Researcher: The target is a bacterial methyltransferase type 11 domain-containing protein.

Target sequence: MAASTFNANTGDGYELQMGRWSRRLAVPFLAFAGAAAGERVLDVGCGTGSLTFLLAARPDLSAVCGVDCAAPYIEHASRSNPDPRVSFQIGDACALPFEDAAFDRVLSLLMLHFVSEPERAVAEMRRVARPGATVAATVWDGRGGFAASRLFLDTAAALDPAARRLRERAFTRPMTRPGELEAAWHRAGLVEVETAELAIRMEYASFDDYWTPYLGKDGPGAEYIATLNEPARTRLRDAVRSAYLDGEVDGPRSYVAVAWAVKGVVPG

Starting minibinder: MNEEDREEALKILKRYAQYIVHLYGPDIDSPDVKQMVEIRVNELAEYIEKEGMDPGLDEEELKEVLLKYAEEEAEKARQ

The two are predicted to dock like this:
Amino acid sequence: MAASTFNANTGDGYELQMGRWSRRLAVPFLAFAGAAAGERVLDVGCGTGSLTFLLAARPDLSAVCGVDCAAPYIEHASRSNPDPRVSFQIGDACALPFEDAAFDRVLSLLMLHFVSEPERAVAEMRRVARPGATVAATVWDGRGGFAASRLFLDTAAALDPAARRLRERAFTRPMTRPGELEAAWHRAGLVEVETAELAIRMEYASFDDYWTPYLGKDGPGAEYIATLNEPARTRLRDAVRSAYLDGEVDGPRSYVAVAWAVKGVVPG
Amino acid sequence: MNEEDREEALKILKRYAQYIVHLYGPDIDSPDVKQMVEIRVNELAEYIEKEGMDPGLDEEELKEVLLKYAEEEAEKARQ
């Protein structure tokens, strides 16, 4: 299985960490990427099925297939799947287990920036899409457009030299710089390439709502926290809480999250 | 009004409600659910027009039914 830089342990952990925001992003992403009646659609890096099930609710799609390398995510998605048009499969984005030209649309939500060989993944997405099919993807703008993550990362990096490396990795993930997705689509030979910036609000009810996901088992932030002893964890929590509150009482906060999106067409 | 078209529209609305609760959980009062309800109602209205259906339900009625089904699904999920 090709390497993924996202630590995937449980379906419940993923839902706690990013499920809400993945689902929220999927709405403008689908508006951008489209889908048409009768299409067979592939969701590459489907996780627990957020985009997959949003697609499947449409009565006029022929099939929706989700593929992800994380067995716990696929097991979670498969167990909760009520729809015979929907299938889930364990698979490697860099070597997709599908025939050439099998799909009418190939989509990826928040996957490519966690892939060690993203150009291979794009080539595979193109390979499995039929001539004339749309291939689309979106990834977070982690450095400039991901304010809630920066609240955690910048605070941690100020306290702990080890967290500076965590932050550096988060800011240098592949495909996350302006223009990189577009360039990758062109290099893969996709045509009619279009881009967009997608924005959502990451909304938290309280500091505990913000912080609880970091106590889970999925993702690099939670992974970092698991390395800390109790005094260091308490110090970090208190500092992040101070940043979340920013001189106001505990309560709701809203942070922008921006994603780069690209789509292109497989030439005839 | 065509009774078969009405039954089909109601079936689609039930499917939408099931997916909404599956994706967003039983708290159907959230802004995300409200947005998704609007999206699905518009989508069904377009499907009805494209297919030439006459279910005897206008968009506001489609919305009301979807919300009713979503509450029913949310109640099942809480059990």
């Amino acid at each position: 299985m090709a390497a993924s830089t996202f630590n995937a342990n449980t379906g419940d952990g993923y839902e706690l960490q990013m499920g809400r925001w993945s689902r929220r992003l999927a709405v403008p992403f689908l508006a951008f990427a489209g889908a048409a009646a009768g299409e067979r659609v592939l969701d590459v890096g489907c996780g627990t099925g957020s985009l997959t099930f949003l697609l499947a609710a449409r009565p006029d799609l022929s099939a929706v297939c989700g593929v992800d390398c994380a067995a716990p995510y696929i097991e979670h998605a498969s167990r909760s799947n009520p729809d015979p048009r929907v299938s889930f499969q364990i698979g490697d984005a860099c070597a997709l287990p599908f025939e050439d030209a099998a799909f009418d649309r190939v989509l990826s939500l928040l996957m490519l920036h966690f892939v060690s060989e993203p150009e291979r993944a794009v080539a595979e997405m193109r390979r499995v899409a039929r001539p004339g099919a749309t291939v689309a993807a979106t990834v977070w703008d982690g450095r400039g457009g991901f304010a809630a993550s920066r609240l955690f990362l910048d605070t941690a990096a100020a306290l702990d030299p080890a967290a500076r490396r965590l932050r550096e990795r988060a800011f240098t993930r592949p495909m996350t710089r302006p223009g990189e997705l577009e360039a990758a689509w062109h290099r893969a030979g996709l045509v009619e390439v279009e881009t967009a910036e997608l924005a959502i609000r990451m909304e938290y009810a309280s500091f505990d709502d913000y912080w609880t996901p970091y106590l889970g088992k999925d993702g690099p932030g939670a992974e970092y926290i698991a390395t800390l002893n109790e005094p260091a964890r308490t110090r970090l929590r208190d500092a992040v809480r101070s940043a979340y509150l920013d001189g106001e009482v505990d309560g709701p906060r809203s942070y922008v999250a921006v994603a780069w999106a690209v789509k292109g067409v497989v030439p005839g | 009004m065509n009774e078969e078209d009405r039954e089909e529209a109601l079936k689609i609305l039930k499917r939408y409600a099931q997916y909404i609760v599956h994706l967003y959980g039983p708290d159907i009062d959230s802004p995300d659910v409200k947005q998704m309800v609007e999206i699905r109602v518009n989508e069904l209205a377009e499907y009805i027009e494209k297919e030439g259906m006459d279910p005897g339900l206008d968009e506001e009625e489609l919305k009301e039914v979807l919300l009713k089904y979503a509450e029913e699904e949310a109640e099942k999920a809480r059990q």

Modeller: Every structure and binding outcome here is a prediction from a modelled interface, not a measurement.

Researcher: Would swapping the starting design for Ile12→Tyr/Arg15→Tyr/Tyr24→Phe improve our hit?

Modeller: No, a large predicted setback. In the binder's first helix, Ile12 rests against target Pro59, Arg15 lies near the similarly charged target Arg85, and Tyr24 touches target Arg23. The variant cannot be placed reliably, so any benefit from removing that repulsion is hidden.

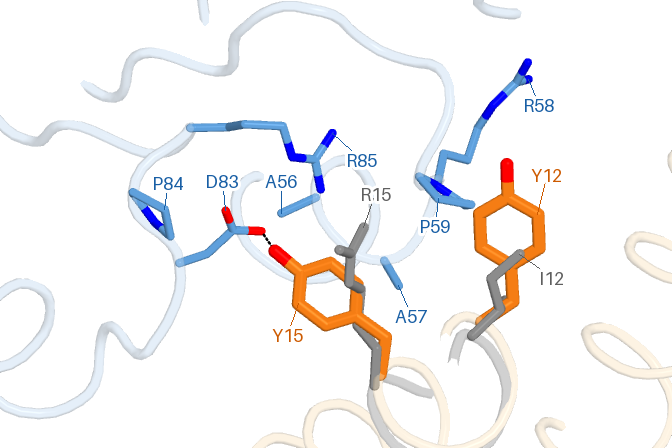
Arg15→Tyr and Ile12→Tyr near target Pro59 and Arg85, with old side chains gray, new ones orange and target residues blue. Here and below, any dashes link polar atoms that lie close in one sampled model; the text follows the consensus of the predictions, so the two can differ.

Researcher: Is binding lost with Arg15→Ser/Tyr19→Asn/Ile39→Thr?

Modeller: Yes, predicted binding declines sharply, with no dependable placement. Binder Tyr19 lies against target Phe53, Ala56, Ala57 and Pro82 and hydrogen-bonds to Asp83. Asparagine probably cannot cover that largely nonpolar patch, though the other replacements may contribute.

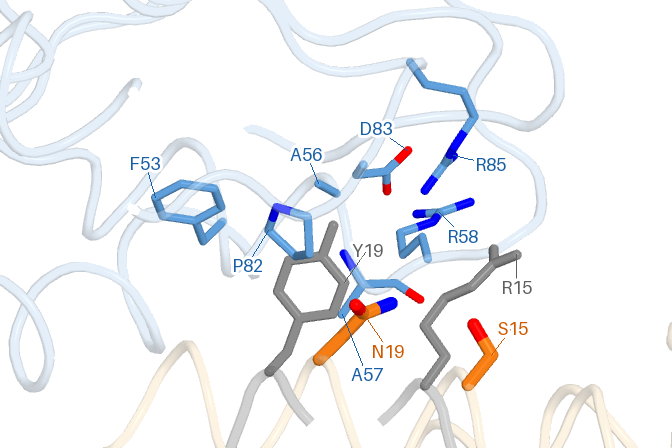
Tyr19→Asn and Arg15→Ser laid onto the baseline pose, near target Phe53, Pro82 and Asp83.

Researcher: What does Arg15→Leu/Leu23→Gln do to affinity?

Modeller: It greatly reduces predicted affinity. Binder Leu23 nestles among target Arg23, Ser50, Phe53 and Leu54, and its backbone hydrogen-bonds to that arginine. Glutamine is more polar, but the variant's position is too uncertain to say which replacement matters.

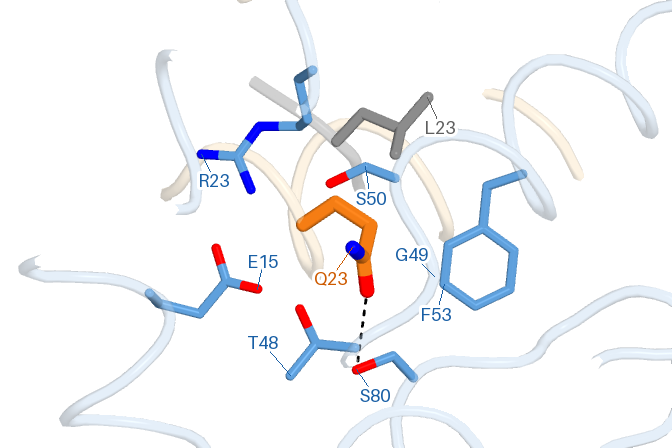
Leu23→Gln beside target Arg23, Ser50 and Phe53.

Researcher: Is Lys14→Arg/Gln18→Met predicted to be the better binder?

Modeller: Yes, predicted better. Neither original residue holds a steady contact with the target, nor does the new Arg14. Binder Met18, however, reaches target Pro82. A flexible nonpolar chain suits a proline ring, which plausibly explains the gain. Both replacements enter the baseline.

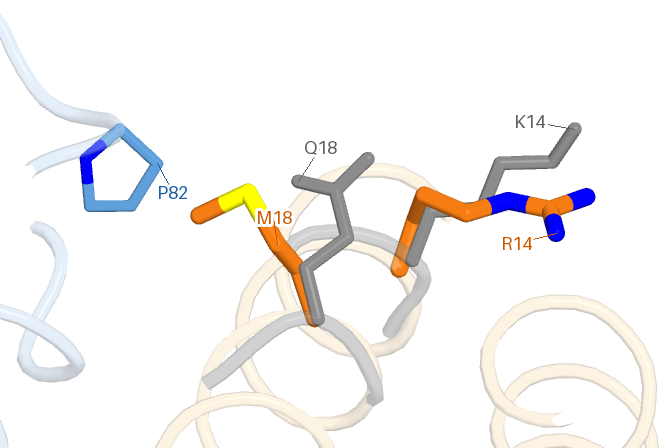
Gln18→Met and Lys14→Arg, with target Pro82.

Researcher: Would swapping the baseline for Leu23→Val/Asp32→Asn be an improvement?

Modeller: No, a major predicted setback, and the binding position is unresolved. Valine has less reach than Leu23 toward target Phe53 and Leu54. In the binder's second helix, asparagine removes the charge behind Asp32's salt bridge to target Arg24. Either could hurt.

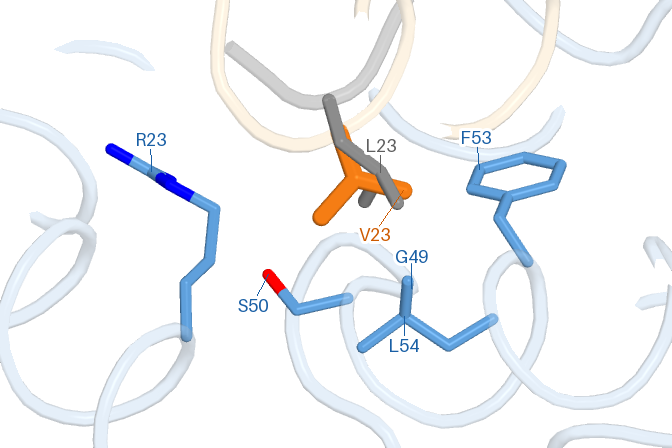
Leu23→Val near target Arg23, Phe53 and Leu54.

Researcher: Is binding lost with Ile12→Tyr/Asp32→Glu/Arg40→Lys?

Modeller: Yes, it is expected to fall steeply, and no trustworthy complex emerges. Charges are conserved, but geometry changes at binder Asp32's salt bridge and at Arg40's hydrogen bond to the backbone of target Leu54. Tyrosine might also be too bulky beside target Pro59, though it never appears alone.

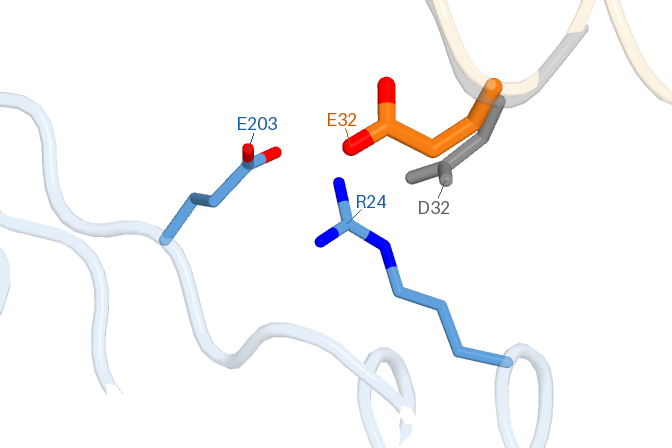
Asp32→Glu laid onto the baseline pose, with target Arg24 and Glu203.

Researcher: What does Tyr19→Phe/Leu23→Gln/Ile39→Trp do to affinity?

Modeller: It leaves predicted affinity about the same. Binder Phe19 keeps tyrosine's packing but loses the hydrogen bond to target Asp83. Gln23 gives up target Leu54 and the backbone bond to Arg23, while bonding to the backbone of Ser50. Where binder Ile39 only grazes target Val27, tryptophan covers both Val27 and Leu54. Binder Arg15 also gains bonds to the target backbone. Gains and losses may cancel, so glutamine at 23 is tolerable in this company. The baseline stays.

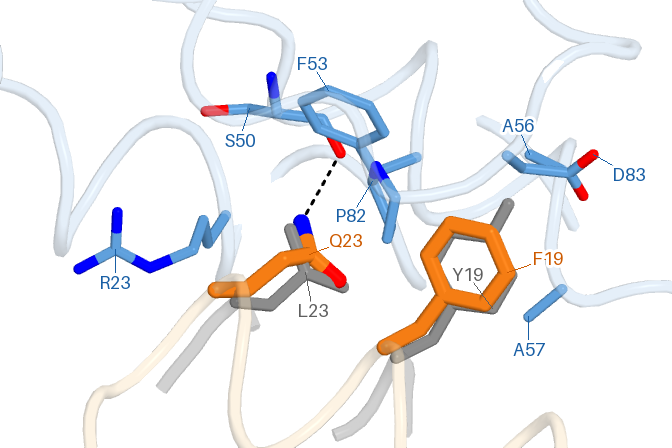
Tyr19→Phe and Leu23→Gln near target Arg23, Ser50, Phe53 and Asp83.

Researcher: Is Glu3→Leu/Glu43→Phe/Asp58→Ser predicted to bind better?

Modeller: Yes, predicted far better. Binder positions 3 and 58 make no lasting target contact before or after. In the second helix, Glu43 only brushes target Arg58, whereas Phe43 lies against Leu54, Ala57 and Arg58. An aromatic ring suits those nonpolar side chains and arginine's hydrocarbon stem, making it the likeliest contributor.

The pose also shifts. Binder Tyr16 gains a hydrogen bond to the backbone of target Ala57, and binder Arg15 moves away from target Arg85, though it loses a salt bridge to Asp83. All three replacements are carried forward.

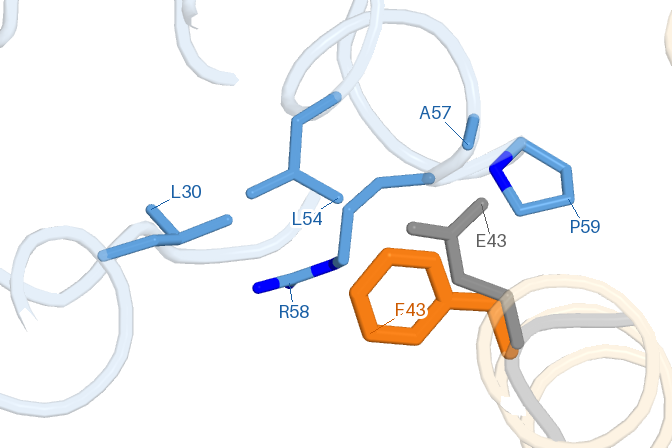
Glu43→Phe near target Leu54, Ala57 and Arg58, with the old binder laid onto the new pose.

Researcher: Would Tyr16→Val/Tyr19→Phe/Ile39→Gln improve on the baseline?

Modeller: No, a large predicted setback, without a credible docked structure. Valine cannot reproduce binder Tyr16's side-chain reach toward target Ala57, and glutamine puts a polar group where Ile39 meets target Val27. Phe19 was tolerated earlier, so I suspect the other two more, although the pose has since changed.

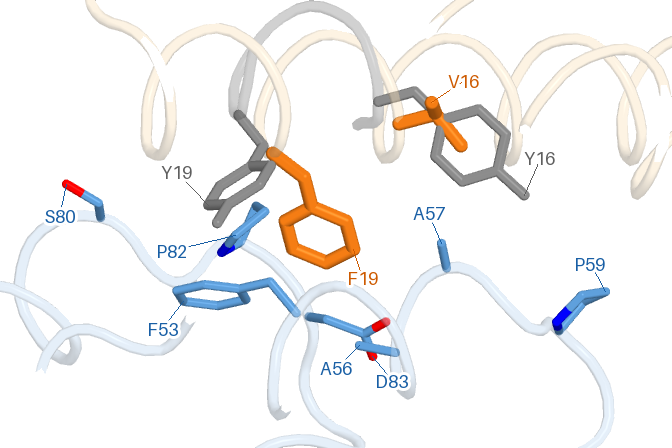
Tyr19→Phe and Tyr16→Val near target Phe53 and Ala57.

Researcher: Is binding lost with Met18→Lys/Tyr19→Glu/Phe43→Met?

Modeller: Yes, computed binding drops heavily. Binder Lys18 still touches target Pro82, and Met43 keeps phenylalanine's neighbours. Glu19 still meets target Phe53, but replaces a ring with a negative charge close to target Asp83. Binder Arg15 also returns near target Arg85, and binder His22 loses its hydrogen bond to target Ser80. Repulsion and poorer nonpolar packing are plausible causes.

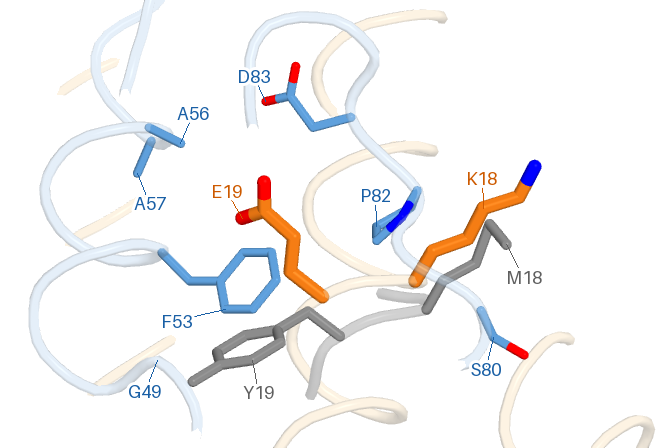
Tyr19→Glu and Met18→Lys near target Phe53, Pro82 and Asp83.

Researcher: What does Tyr24→Met/Gln35→Asn do to affinity?

Modeller: It reduces it greatly in the prediction. Binder Tyr24 both leans on and hydrogen-bonds to target Arg23, while methionine keeps only the packing. The shorter Asn35 loses glutamine's faint contact with target Arg24, and binder His22's bond to target Ser80 disappears. These modest changes only partly explain such a drop.

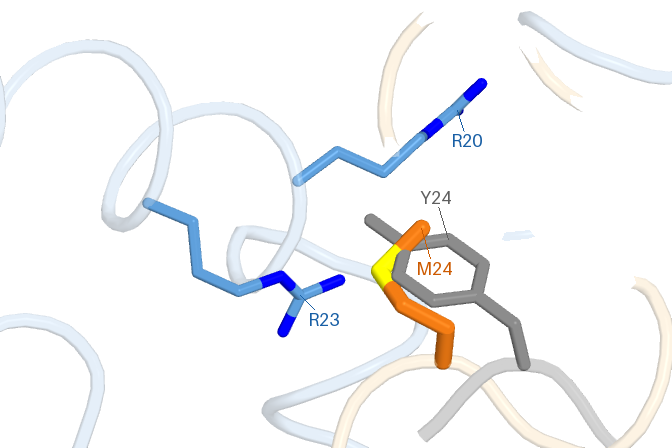
Tyr24→Met with target Arg20 and Arg23.

Researcher: Is Tyr19→Lys/Leu23→Arg/Asp32→Gln predicted to be the better binder?

Modeller: No, predicted much worse, with no settled position. The binder loses the ring against target Phi53's aromatic face, puts a positive charge where Leu23 meets target Arg23, and removes the acid paired with target Arg24. Each seems ill suited to this site.

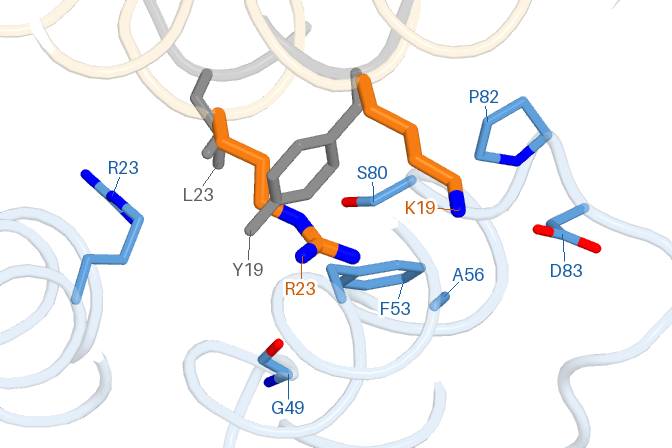
Leu23→Arg and Tyr19→Lys laid onto the baseline pose, near target Arg23 and Phe53.

Researcher: Would swapping the baseline for His22→Phe/Tyr24→Phe/Asp32→Arg improve our hit?

Modeller: No, a severe predicted setback, and the model cannot seat it with confidence. Phenylalanine side chains cannot make the hydrogen bonds from binder His22 to target Ser80 or from binder Tyr24 to target Arg23. The charge reversal at 32 would probably repel target Arg24 as well.

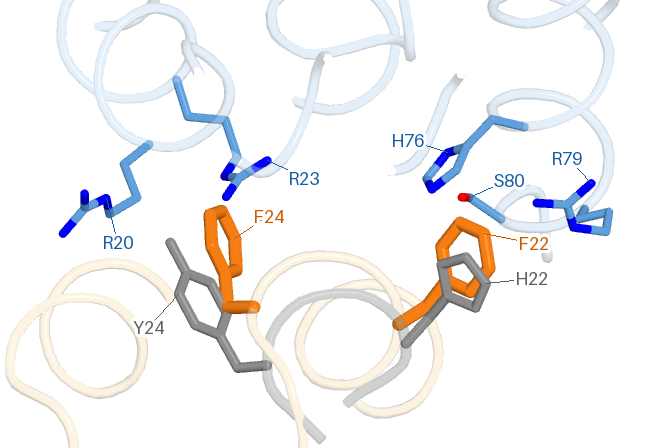
His22→Phe and Tyr24→Phe laid onto the baseline pose, near target Arg23, Arg79 and Ser80.

Researcher: Is binding lost with Tyr16→Ile/Leu23→Tyr/Asp32→Trp?

Modeller: Yes, predicted binding declines markedly, leaving the arrangement uncertain. Isoleucine lacks binder Tyr16's hydroxyl for bonding near target Ala57, tyrosine may crowd Leu23's spot beside target Arg23, and tryptophan cannot form a salt bridge with target Arg24.

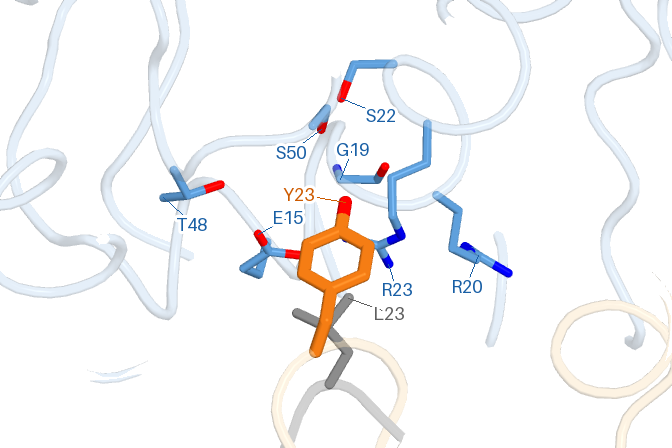
Leu23→Tyr laid onto the baseline pose, near target Glu15, Arg23 and Ser50.

Researcher: What does Arg40→Met/Glu59→Lys/Val65→Thr do to affinity?

Modeller: It raises predicted affinity. Binder positions 59 and 65, in the third helix, have no steady target contact either way. Met40 touches target Ala57 just as arginine does, but without bringing a charge to that nonpolar surface, which may help. Binder Tyr19 regains target Ala56 and its hydrogen bond to Asp83. Against that, the bonds from binder His22 to target Ser80 and binder Tyr24 to target Arg23 go, so neither appears essential. The cause is not isolated, and all three replacements join the baseline.

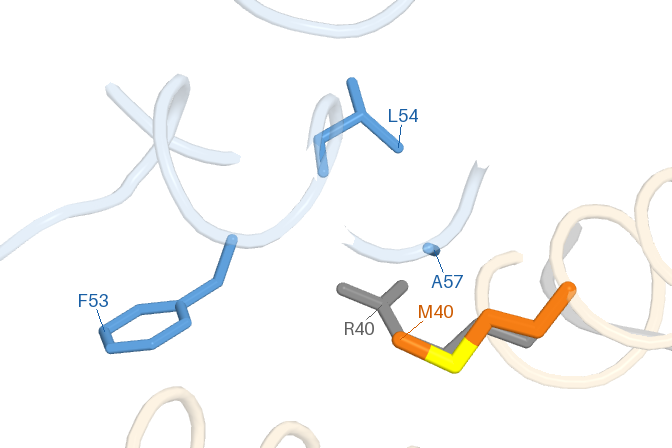
Arg40→Met near target Phe53, Leu54 and Ala57.

Researcher: Is Tyr19→Met/Leu23→Pro/Phe43→Asp predicted to bind better?

Modeller: No, predicted far worse. Binder Met19 keeps much of tyrosine's packing but loses target Asp83. Pro23 loses target Phe53 and may strain its own helix, while Asp43 keeps target Arg58 but loses Ala57. Binder Ile12 and His22 also shed contacts. Thinner coverage of the nonpolar patch probably outweighs a salt bridge regained between binder Arg15 and target Asp83.

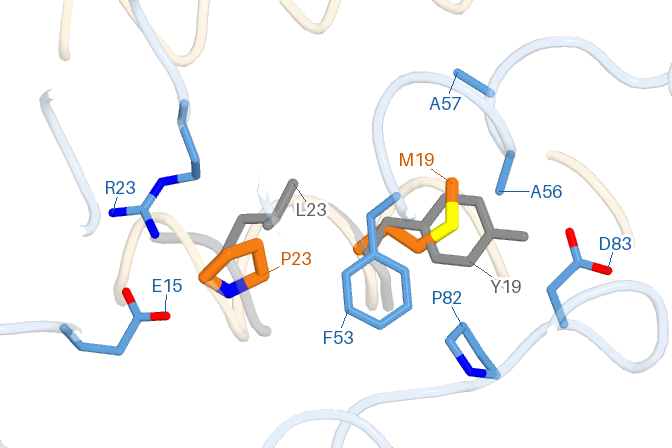
Tyr19→Met and Leu23→Pro near target Arg23, Phe53 and Asp83.

Researcher: Would Tyr16→Ile/Asp32→Tyr improve on the baseline?

Modeller: No, a large predicted setback. Binder Ile16 only skims target Ala57 and loses the hydrogen bond to its backbone. Tyr32 lies against target Arg24 and Ile200 and bonds to the backbone of Arg201, but the salt bridge is gone. Binder Met18 also leaves target Pro82. The new contacts apparently fail to compensate.

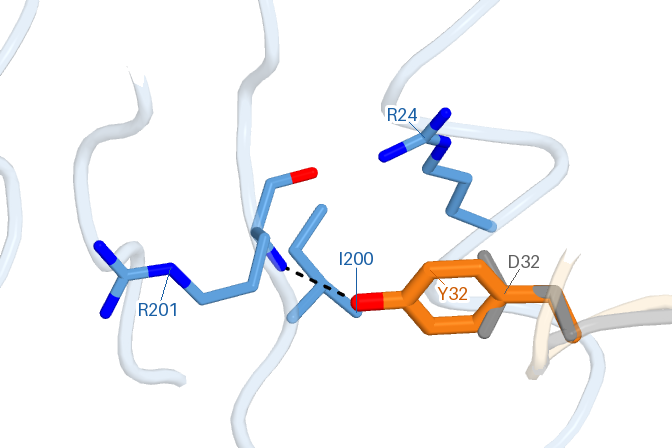
Asp32→Tyr near target Arg24, Ile200 and Arg201, with the old binder laid onto the new pose.

Researcher: Which design is best overall?

Modeller: The one carrying Glu3→Leu/Lys14→Arg/Gln18→Met/Arg40→Met/Glu43→Phe/Asp58→Ser/Glu59→Lys/Val65→Thr. It is predicted to bind far better than the start, with a confidently modelled interface.

Its sequence: MNLEDREEALKILRRYAMYIVHLYGPDIDSPDVKQMVEIMVNFLAEYIEKEGMDPGLSKEELKETLLKYAEEEAEKARQ

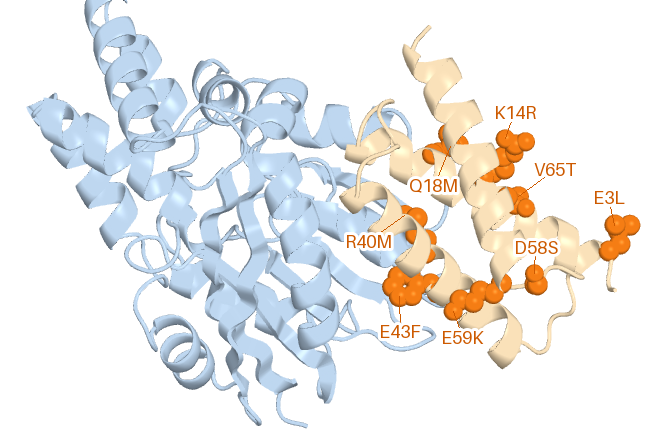
The whole final complex, with the target pale blue, the binder pale orange and side chains that differ from the start as orange spheres.

Researcher: What does this target want from a binder?

Modeller: The predictions favor nonpolar coverage of the target helix bearing Phe53, Leu54 and Ala57, and of the prolines in nearby loops. Binder Tyr19 and Leu23 meet Phe53, Met36 meets Leu54, and Met40 and Phe43 meet Ala57. At the edges, binder Met18 covers target Pro82, Ile12 and Tyr47 cover Pro59, and Ile39 covers Val27.

They also favor keeping specific polar partners: binder Asp32 for target Arg24, Tyr16 for the backbone of Ala57, and His22 and Tyr24 near target Thr48 and Arg23 respectively. Position 19 appears to need an aromatic ring more than its hydroxyl.

They disfavor charges at binder position 19, an acid at 43, smaller aliphatic residues at 16, and arginine, proline, valine or tyrosine at 23. Every design that replaces Asp32 or Arg15 fares far worse, despite the latter's proximity to target Arg85. Since replacements always come in groups, these preferences remain inferences.